The target was 4-hydroxy-3-methylbut-2-en-1-yl diphosphate synthase (flavodoxin) from the PVC group.

Target sequence: MIKRRNTRTVNVGGVLMGGNSPISVQTMTKTHTEDIDATVKQIKALEAAGCNIVRVAVPTIVTAKCLGAIKRQINIPLVADIHFGHHLALEAISQGVDKIRINPGNMKDRKKLEEIIKAAKEKGIPIRIGVNSGSIRDVGIHEELTALMVKTVLQYCEHFESIGFRDIVLSLKASDVPSTLEAYRSIATQCDYPLHLGVTAAGPPSLATIKSAIGIGGLLSEGIGDTLRVSYTGASELEVEAGFDILEALGLYKRRRADLISCPTCGRCEIDLVKIVEQVRHRLPNDKKHLQIAIMGCIVNGPGEAREVDIGIAGGKGFGFLFKKGEKVRKIPEDRMVDELLEEISLMK

Starting minibinder: HHDDDDIDAIIELAVRAAMSVFKDSNADRRKKLRRRGRRVAPKLADYDDDDEDILDELISLLVIYYLRENGDDDEDDIDALARRVLRAARRQ

In silico complex, binder last:
């Protein structure tokens, strides 16, 4: 069992981060943020994929002014990704985002930075402080880069604290995975703020997945990290899936499955899969939610899929076949499929 | 408070700096970036009176588009590249 680092708890639009809270999975939209309809459509697809928190790019004032309209149409917390303009951060806060990300090193005017912090405090909006090796190298110091990153972040935290702001989340991404691991391990022992985990992913998607699994998964296995994003070239839904794959592999998340496999190739689905799945989901005992359960509406392709899970049913017209761990158990009348499936589930460990 | 010549100058500055930092001499890419700048910059000027804010926003947008075409939307990579482009633009 992984013993998690003890941290403060930060509330990001209803998703708790740190403390004993579940580790949240984040991704970022690929749309032009100011295309509100496309952005909302993508975020809703991410919600359906299980995404806990979504981030959008906010490069301009035009995009910042769209954030309220986006926020009102989605059901997960919205995070604004701010790069340089303090006026963009202020507008994002005014629009009611659930968190902003800034790099204080990009906001050298101390008074402008303090305006952001005060506005966020007034609205109860957390701030992620993101520091990277690129912005640190501009100092021209010969200190060890990881140590300088940590020192810099702690100085930013001290500044935020001096004006009464503690709803802080930290990220310290370096240029490579080993340096990133070192930075997070160091900061983890020097403050109690929640940590946002990520690595700079480069190269092919398979390599990017390996880097994220090692960087993010390595830290999580040591009890370090409170939220994460896996970064891919490609669809944001894959980032969400990979994030939960990492958590599941570490025993930090358990997927609840009722696999919905329609019979799409033949169009032979004769049962109301949605209704049957809802009945099973509603009646499933809490101690059985670890099982992989398949409910299939096609007797052509369904039996194959039903054999791949702990228990499953493949339906046809007027009947279904029950499968357990690759073995066909019995034929069931359609009107008894839910009751018989749940009865068999109740007898399983 | 911006006229067309001021906006055009900001666009050309941003595009020239970006192309220099990207080390990209492709005429089609320059034309694309210029066209994208012309589409966006007047809208930024409607909301923002400060030329440096408009330049920052335009450069951030161009860098985001450039990195996304290469499959990179990492906020730290965007920060690093945009800082380089801004530095180049301010030297001109």
């Amino acid at each position: 069992m992984i013993k998690r680092r003890n941290t403060r708890t930060v509330n990001v639009g209803g998703v708790l981060m740190g403390g004993n809270s579940p580790i949240s999975v984040q991704t970022m939209t690929k749309t032009h943020t100011e295309d509100i309809d496309a952005t909302v459509k993508q975020i809703k697809a991410l919600e359906a994929a299980g995404c806990n928190i979504v981030r959008v790019a906010v490069p301009t004032i035009v995009t910042a002014k769209c954030l309220g309209a986006i926020k009102r149409q989605i059901n997960i917390p919205l995070v604004a990704d701010i790069h340089f303009g303090h006026h963009l951060a202020l507008e994002a806060i005014s629009q009611g985002v659930d968190k902003i990300r800034i790099n204080p090193g990009n906001m050298k005017d101390r008074k402008k930075l303090e305006e952001i912090i005060k506005a966020a405090k007034e609205k109860g909006i957390p701030i992620r402080i993101g520091v990277n090796s690129g912005s640190i190298r501009d100092v021209g110091i010969h200190e060890e880069l990881t140590a300088l990153m940590v020192k810099t972040v702690l100085q930013y935290c001290e500044h935020f604290e001096s004006i009464g702001f503690r709803d802080i989340v930290l990220s310290l991404k370096a240029s490579d995975v080993p340096s990133t691991l070192e930075a997070y391990r160091s900061i983890a022992t020097q403050c109690d703020y929640p940590l946002h985990l990520g690595v700079t992913a480069a190269g092919p998607p398979s390599l990017a997945t390996i880097k994220s699994a090692i960087g993010i998964g390595g830290l999580l296995s040591e009890g370090i990290g409170d939220t994460l994003r896996v970064s891919y070239t490609g669809a944001s839904e894959l980032e969400v899936e990979a994030g939960f794959d990492i958590l599941e592999a570490l025993g930090l998340y358990k997927r609840r499955r009722a696999d919905l496999i329609s019979c799409p190739t033949c169009g032979r689905c004769e049962i109301d899969l949605v209704k049957i799945v809802e009945q099973v989901r509603h009646r499933l005992p809490n101690d059985k939610k670890h099982l992989q359960i398949a409910i299939m509406g096609c007797i052509v392709n369904g039996p194959g899929e039903a054999r791949e899970v702990d228990i499953g049913i493949a339906g046809g017209k007027g009947f279904g076949f029950l499968f357990k761990k690759g073995e066909k158990v019995r034929k069931i009348p359609e009107d008894r499929m839910v009751d018989e499936l749940l009865e068999e589930i109740s007898l399983m460990k | 408070h911006h006229d067309d010549d001021d906006i055009d100058a900001i666009i050309e500055l941003a595009v020239r700096a970006a192309m220099s930092v990207f080390k990209d001499s492709n005429a089609d890419r320059r034309k694309k970036l210029r066209r994208r700048g012309r589409r966006v910059a007047p809208k930024l000027a409607d909301y923002d009176d400060d030329d440096e804010d408009i330049l920052d926003e335009l450069i951030s947008l161009l860098v985001i588009y450039y990195l996304r075409e290469n499959g990179d939307d990492d906020e730290d990579d965007i920060d690093a590249l945009a800082r380089r482009v801004l530095r180049a633009a301010r030297r001109q």

All structures and binding effects described here were computed, not measured.

## Candidate 1

Leu44Met, Gly71Asp and Arg83Tyr entered the binder together. On the target, Leu44 had touched Thr60 and the Gly71 backbone had hydrogen-bonded to Thr233, while Arg83 had engaged Phe84, Gly105, Asn106 and Asp138.

Predicted affinity decreased, leaving the starting design as the incumbent. Asp71 stayed against Thr233, and Tyr83 traded the Asp138 salt bridge for a hydrogen bond, but Met44 and the binder's nearby Tyr47 lost their packing. No single substitution could be blamed.

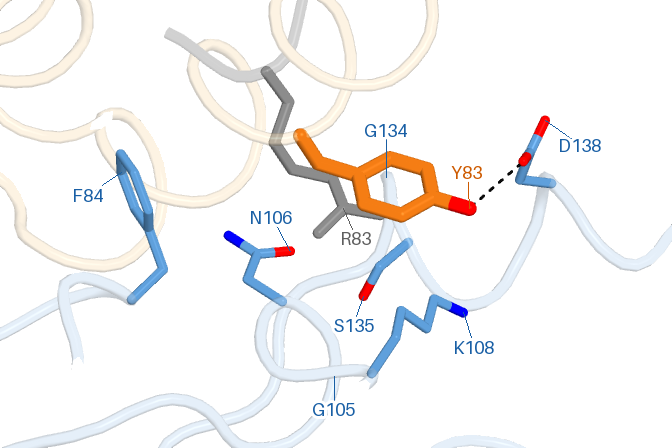
Arg83Tyr near target Phe84, Asn106 and Asp138, with the old side chain gray, the new one orange and target residues blue. The close-ups each come from a single predicted structure, whose polar contacts are dashed; the text goes by what most predictions agree on, which may be fewer bonds.

## Candidate 2

This candidate combined His1Gly, Tyr65Arg and Asp77Ile. His1 had no lasting contact, Tyr65 had packed against and hydrogen-bonded to target His32, and Asp77 had grazed target Thr200.

It underperformed badly in silico. Ile77 settled against Thr200, but Arg65 only brushed target His32 and Glu34, and binder Leu44 and Tyr47 lost hydrophobic contacts, which may have contributed.

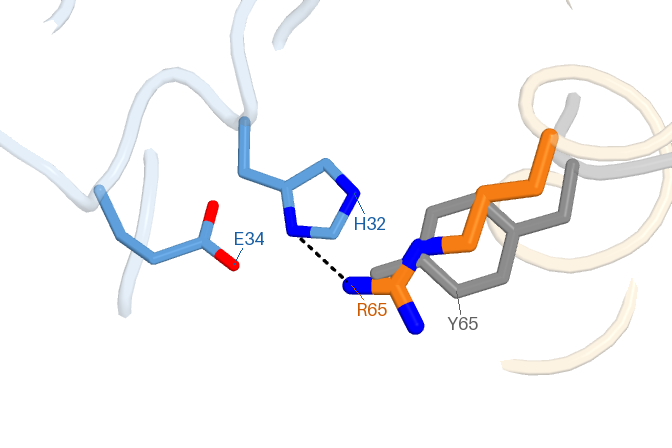
Tyr65Arg beside target His32 and Glu34.

## Candidate 3

Asp74Tyr replaced a binder loop residue that had formed a salt bridge with target Lys173.

The substitution was predicted to diminish binding. The tyrosine found no stable partner, and binder Asp73 and Asp76 lost their bridges to target Lys30 and Arg101, respectively. A bulky neutral ring probably unsettled this acidic stretch, which faced a basic surface.

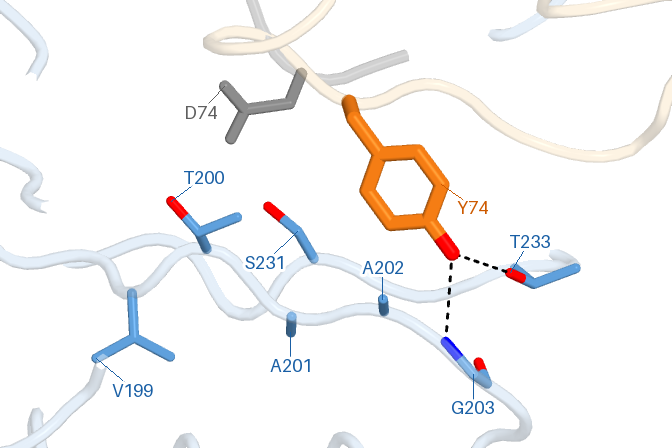
Asp74Tyr near target Thr200, Ser231 and Thr233.

## Candidate 4

Tyr65Arg was tried alone, again removing the helix 3 tyrosine that had rested on target His32.

Predicted affinity increased, and this design became the incumbent. Arg65 still lay against His32 and added a salt bridge to target Glu34, the likely source of the gain: arginine can pack like a flat ring while also offering a charge. Candidate 2's loss therefore seemed to depend on its other substitutions, alone or in combination with this one.

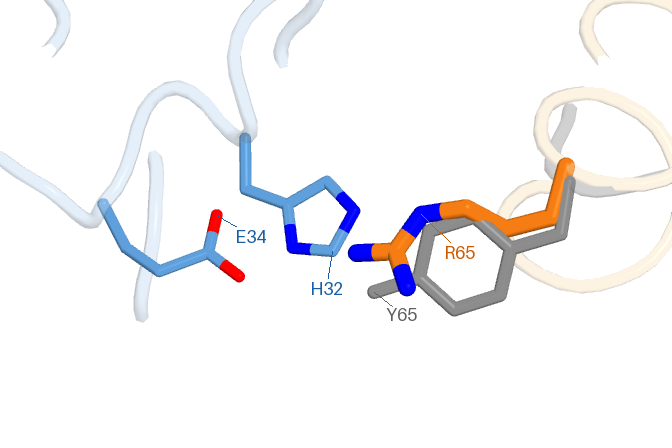
Tyr65Arg with target His32 and Glu34.

## Candidate 5

Val40Met, Ser60Gln and Ile64Val were added to the Arg65 design. Val40, in helix 2, had just reached target Thr60, while Ser60 and Ile64, in helix 3, had lain against target Pro59.

The trio outperformed the incumbent in silico and was carried forward. Met40 packed against target Val62, and Gln60 spanned target Pro59 and Phe84, hydrogen-bonding to both backbones. Binder Val64 and Leu61 loosened their hold on Pro59. The longer reach at positions 40 and 60 plausibly outweighed that, though neither was tested alone.

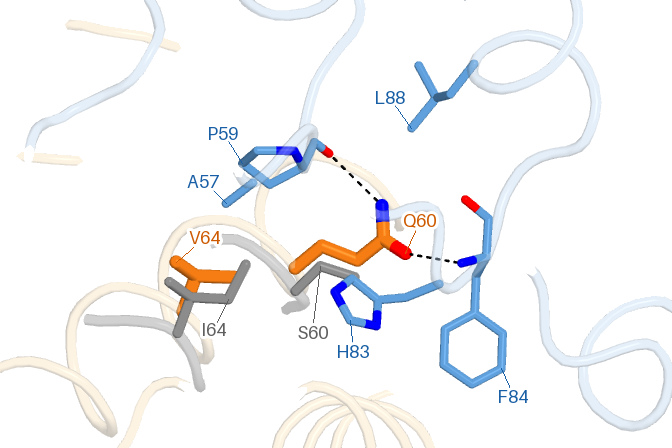
Ser60Gln and Ile64Val near target Ala57, Pro59 and Phe84.

## Candidate 6

Glu57Asn altered a helix 3 residue nestled among target Thr60, Ile61, His87 and Leu88, with hydrogen bonds to His87 and the Ile61 backbone.

Predicted affinity decreased sharply. Asn57 gave up those contacts for a hydrogen bond to the backbone of target Gly85. The shorter, neutral side chain apparently could not tie the two sides of this niche together.

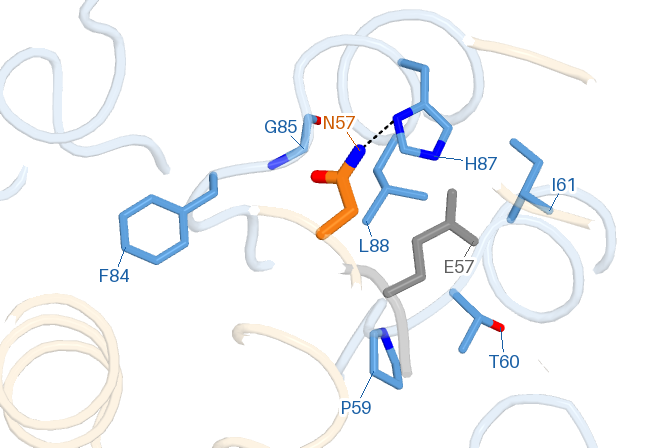
Glu57Asn among target Ile61, Gly85 and His87.

## Candidate 7

In helix 4, Asp79Ser replaced a carboxylate that had paired with target Arg101 and hydrogen-bonded to target His83, Asn103, Asn106 and Asn132.

This was predicted to diminish binding greatly. Ser79 kept only the bond to His83, presumably because a small hydroxyl had neither the charge nor the reach to serve the whole polar network.

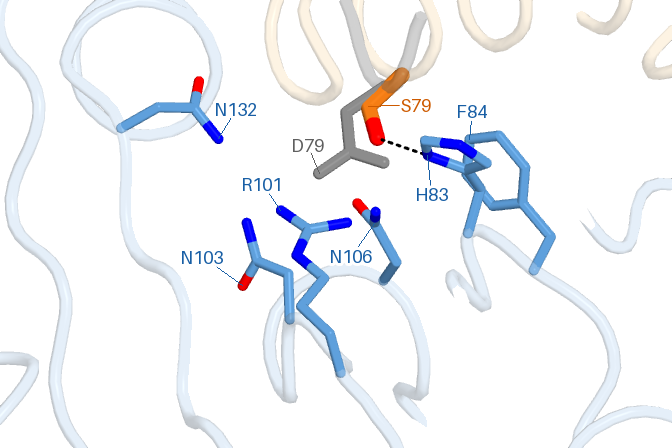
Asp79Ser with target His83, Arg101, Asn103, Asn106 and Asn132.

## Candidate 8

Next came Tyr47Gln, Asp53Ser and Ile78Phe. Tyr47 had covered target Ile61, Val62 and Lys65; Asp53 had leaned on target His87, and Ile78 on target His83.

The candidate underperformed the incumbent in silico. Phe78 retained its partner, but Gln47 no longer reached Val62 and Ser53 scarcely met His87. Thinner packing was a reasonable explanation, although the effects could not be separated.

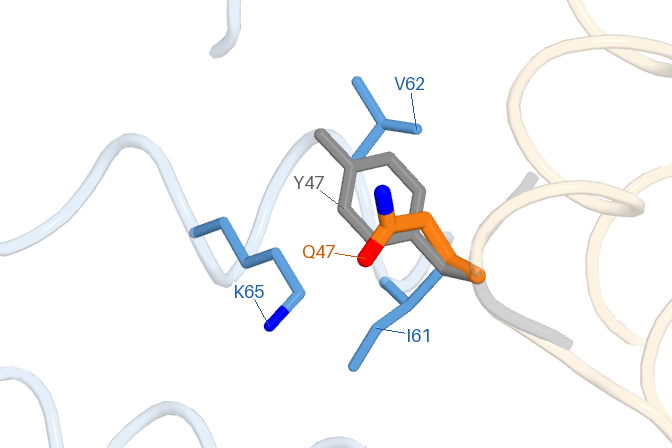
Tyr47Gln beside target Ile61, Val62 and Lys65.

## Candidate 9

Helix 3 received Glu57Ile, Gln60Ala and Leu61Phe. Glu57 had hydrogen-bonded to target Ile61 and His87, and Gln60 to target Pro59 and Phe84, whereas Leu61 had skimmed target Pro59 and Thr60.

A large decrease in predicted affinity followed. Ile57 touched His87, Ala60 touched Phe84 and Phe61 met Thr60, but the hydrogen bonds were gone and binder Met40 and Tyr47 slipped off target Val62. Nonpolar contact seemed a poor replacement for polar anchoring.

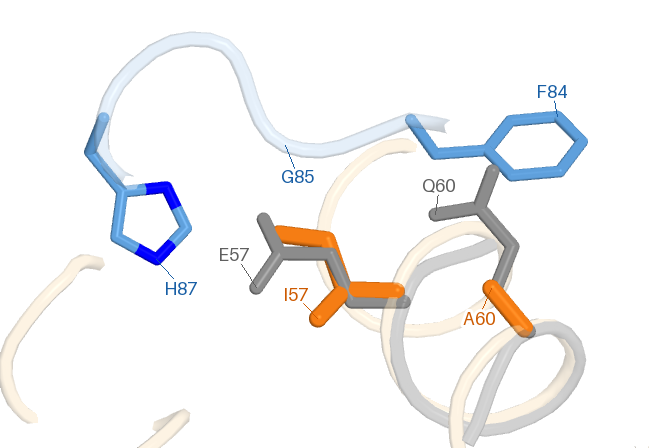
Glu57Ile and Gln60Ala near target Phe84, Gly85 and His87, with the old binder superimposed on the new pose.

## Candidate 10

Tyr47His, Asp53Gln and Asp73Ser were combined. The first two revisited contacts with the target's Ile61, Val62, Lys65 and His87. Asp73 had touched target Met28 and formed salt bridges with Lys30 and Arg229, despite sitting near the target's acidic Glu239.

Together they were predicted to diminish binding. Gln53 gained a hydrogen bond to His87 and Ser73 bonded to Arg229, but the salt bridges at position 73 vanished and His47 missed Val62. Either loss could have mattered.

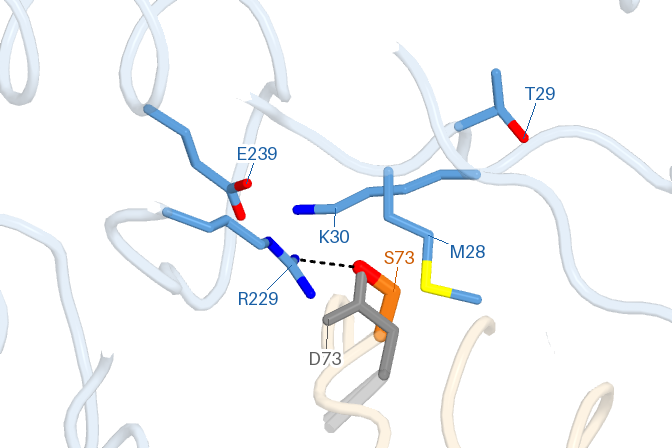
Asp73Ser among target Met28, Lys30, Arg229 and Glu239.

## Candidate 11

The substitutions were Leu44Met, Asp73Lys and Asp76Glu. Leu44 had rested on target Thr60 and Val62, and Asp73 had paired with target Lys30 and Arg229. Asp76 had bridged target Arg101 and Lys173 while hydrogen-bonding to Asn132.

In silico, this design underperformed severely, and it could not be placed reliably on the target. Putting lysine among basic residues was a chemical suspect, but there were no dependable contacts to confirm it.

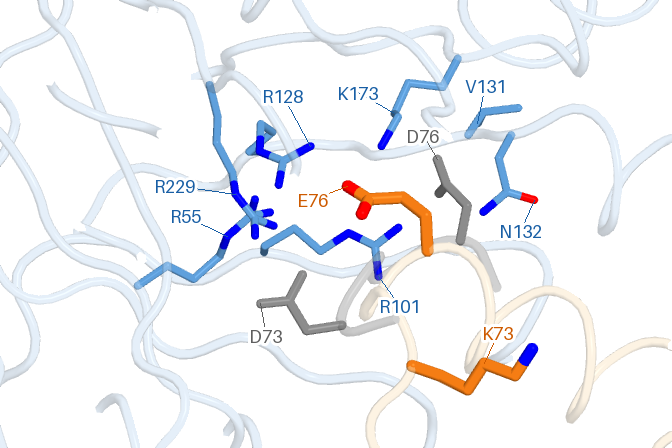
Asp76Glu and Asp73Lys with target Arg101, Lys173 and Arg229.

## Candidate 12

Asp76Leu changed only the helix 4 aspartate that had engaged target Arg101, Asn132 and Lys173.

Predicted affinity decreased steeply, and the binding geometry was again uncertain. Leucine has a similar branched shape but no side-chain hydrogen bonding, so it probably suited these polar surroundings poorly.

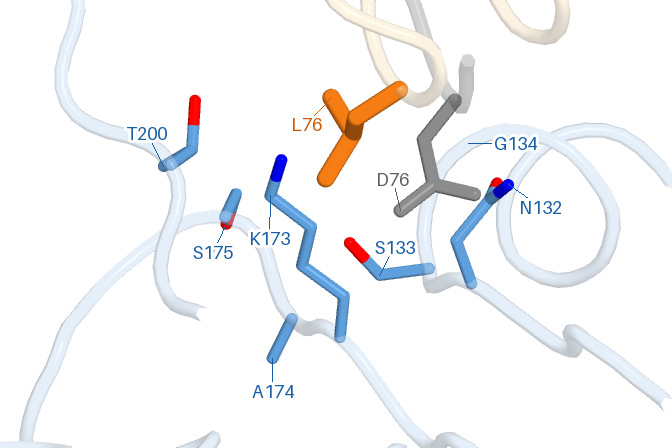
Asp76Leu near target Asn132, Lys173 and Thr200.

## Candidate 13

Gln60Thr, Arg68Thr and Leu86Ile came together. Gln60 had linked target Pro59 and Phe84, Arg68 had hydrogen-bonded along the target backbone from Thr29 to Thr31, and Leu86 had touched Phe84.

Predicted affinity was essentially unchanged, and the incumbent stayed. Thr60 packed against target Pro59 and His83, Ile86 kept Phe84, and Thr68 had no regular partner. The lost backbone bonds were either dispensable or offset, perhaps by renewed contacts of binder Asp48 and Leu61 with target His87 and Pro59.

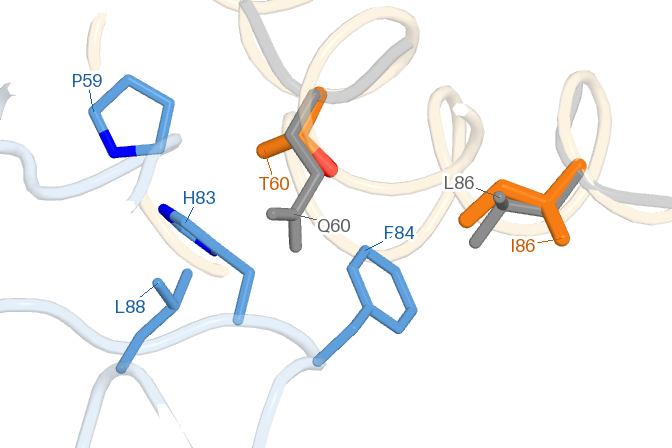
Gln60Thr and Leu86Ile beside target Pro59, His83 and Phe84.

## Candidate 14

Asp76Asn put an amide in place of the carboxylate that had bridged target Arg101 and Lys173 and bonded to Asn132.

It performed about level with the incumbent in silico and was not retained. Asn76 still packed against Asn132, without the salt bridges or hydrogen bond. Set beside the leucine result, this suggested that polarity mattered more here than charge.

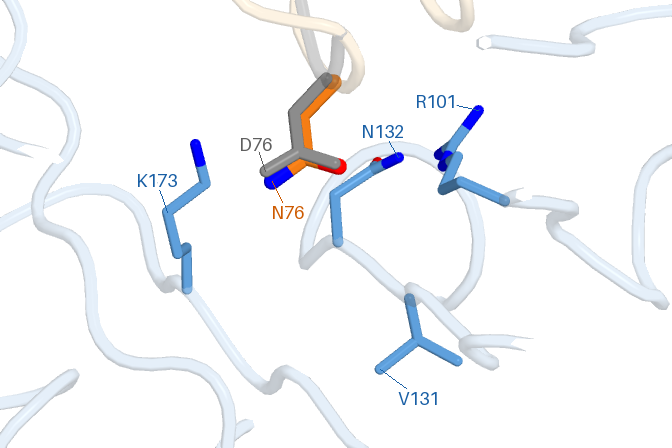
Asp76Asn with target Arg101, Asn132 and Lys173.

## Candidate 15

Met40Asp, Asp53Thr and Asp74Glu replaced residues that had contacted target Val62, His87 and Lys173, respectively.

The combination was predicted to diminish binding drastically, and no trustworthy arrangement of the complex emerged. A carboxylate facing hydrophobic Val62 may have been costly, but the cause remained unresolved.

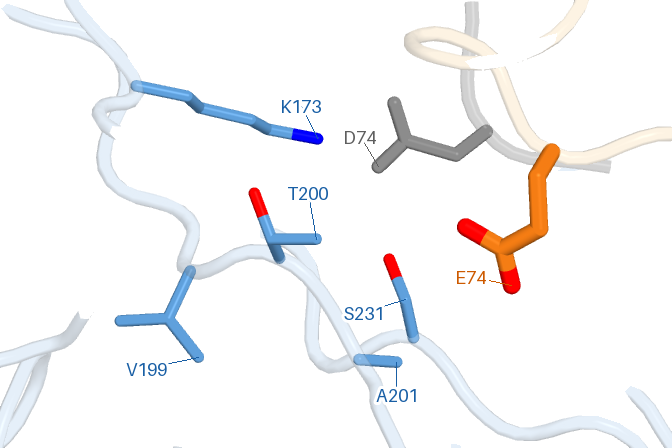
Asp74Glu near target Lys173, Thr200 and Ser231.

## The best design and what the predictions favored

Candidate 5 was the best overall, carrying Val40Met, Ser60Gln, Ile64Val and Tyr65Arg. It far outperformed the starting design in silico, with a confidently modelled interface.

Final sequence: HHDDDDIDAIIELAVRAAMSVFKDSNADRRKKLRRRGRRMAPKLADYDDDDEDILDELIQLLVVRYLRENGDDDEDDIDALARRVLRAARRQ

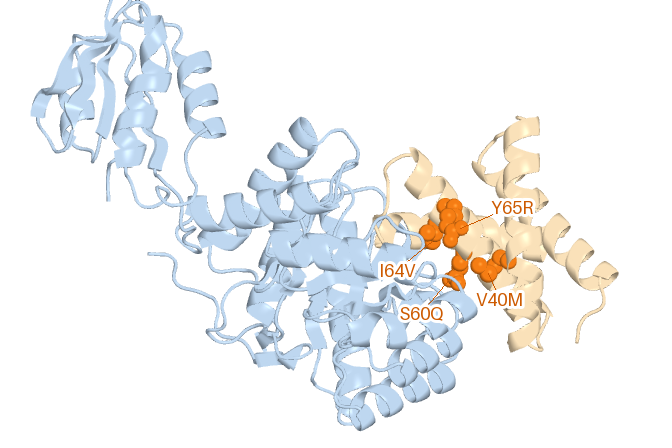
The final complex, with the target pale blue, the binder pale orange and side chains that differ from the start as orange spheres.

The predictions favored an acidic binder segment facing the target's basic residues. Asp73, Asp74, Glu75 and Asp79 supplied the charge, with the clearest evidence for Asp79 and then Asp74; Glu75 was never varied. Position 76 accepted a compact polar residue, either aspartate or asparagine.

In helix 3, the models favored glutamate at 57 to span target Ile61 and His87, and arginine at 65 opposite target His32 and Glu34. Positions 60 and 68 appeared more forgiving. Large side chains with nonpolar surface, the binder's Met40, Leu44 and Tyr47, covered the patch around target Val62, while binder Ile78, Ala82 and Leu86 lay against target His83 and Phe84, though none of these was tested alone.

The predictions argued against a shorter neutral residue at 57 or 79, leucine at 76 and tyrosine at 74. More tentatively, since the substitutions came in groups, they disfavored positive charge at 73, negative charge at 40 and anything that pulled Tyr47 away from target Val62.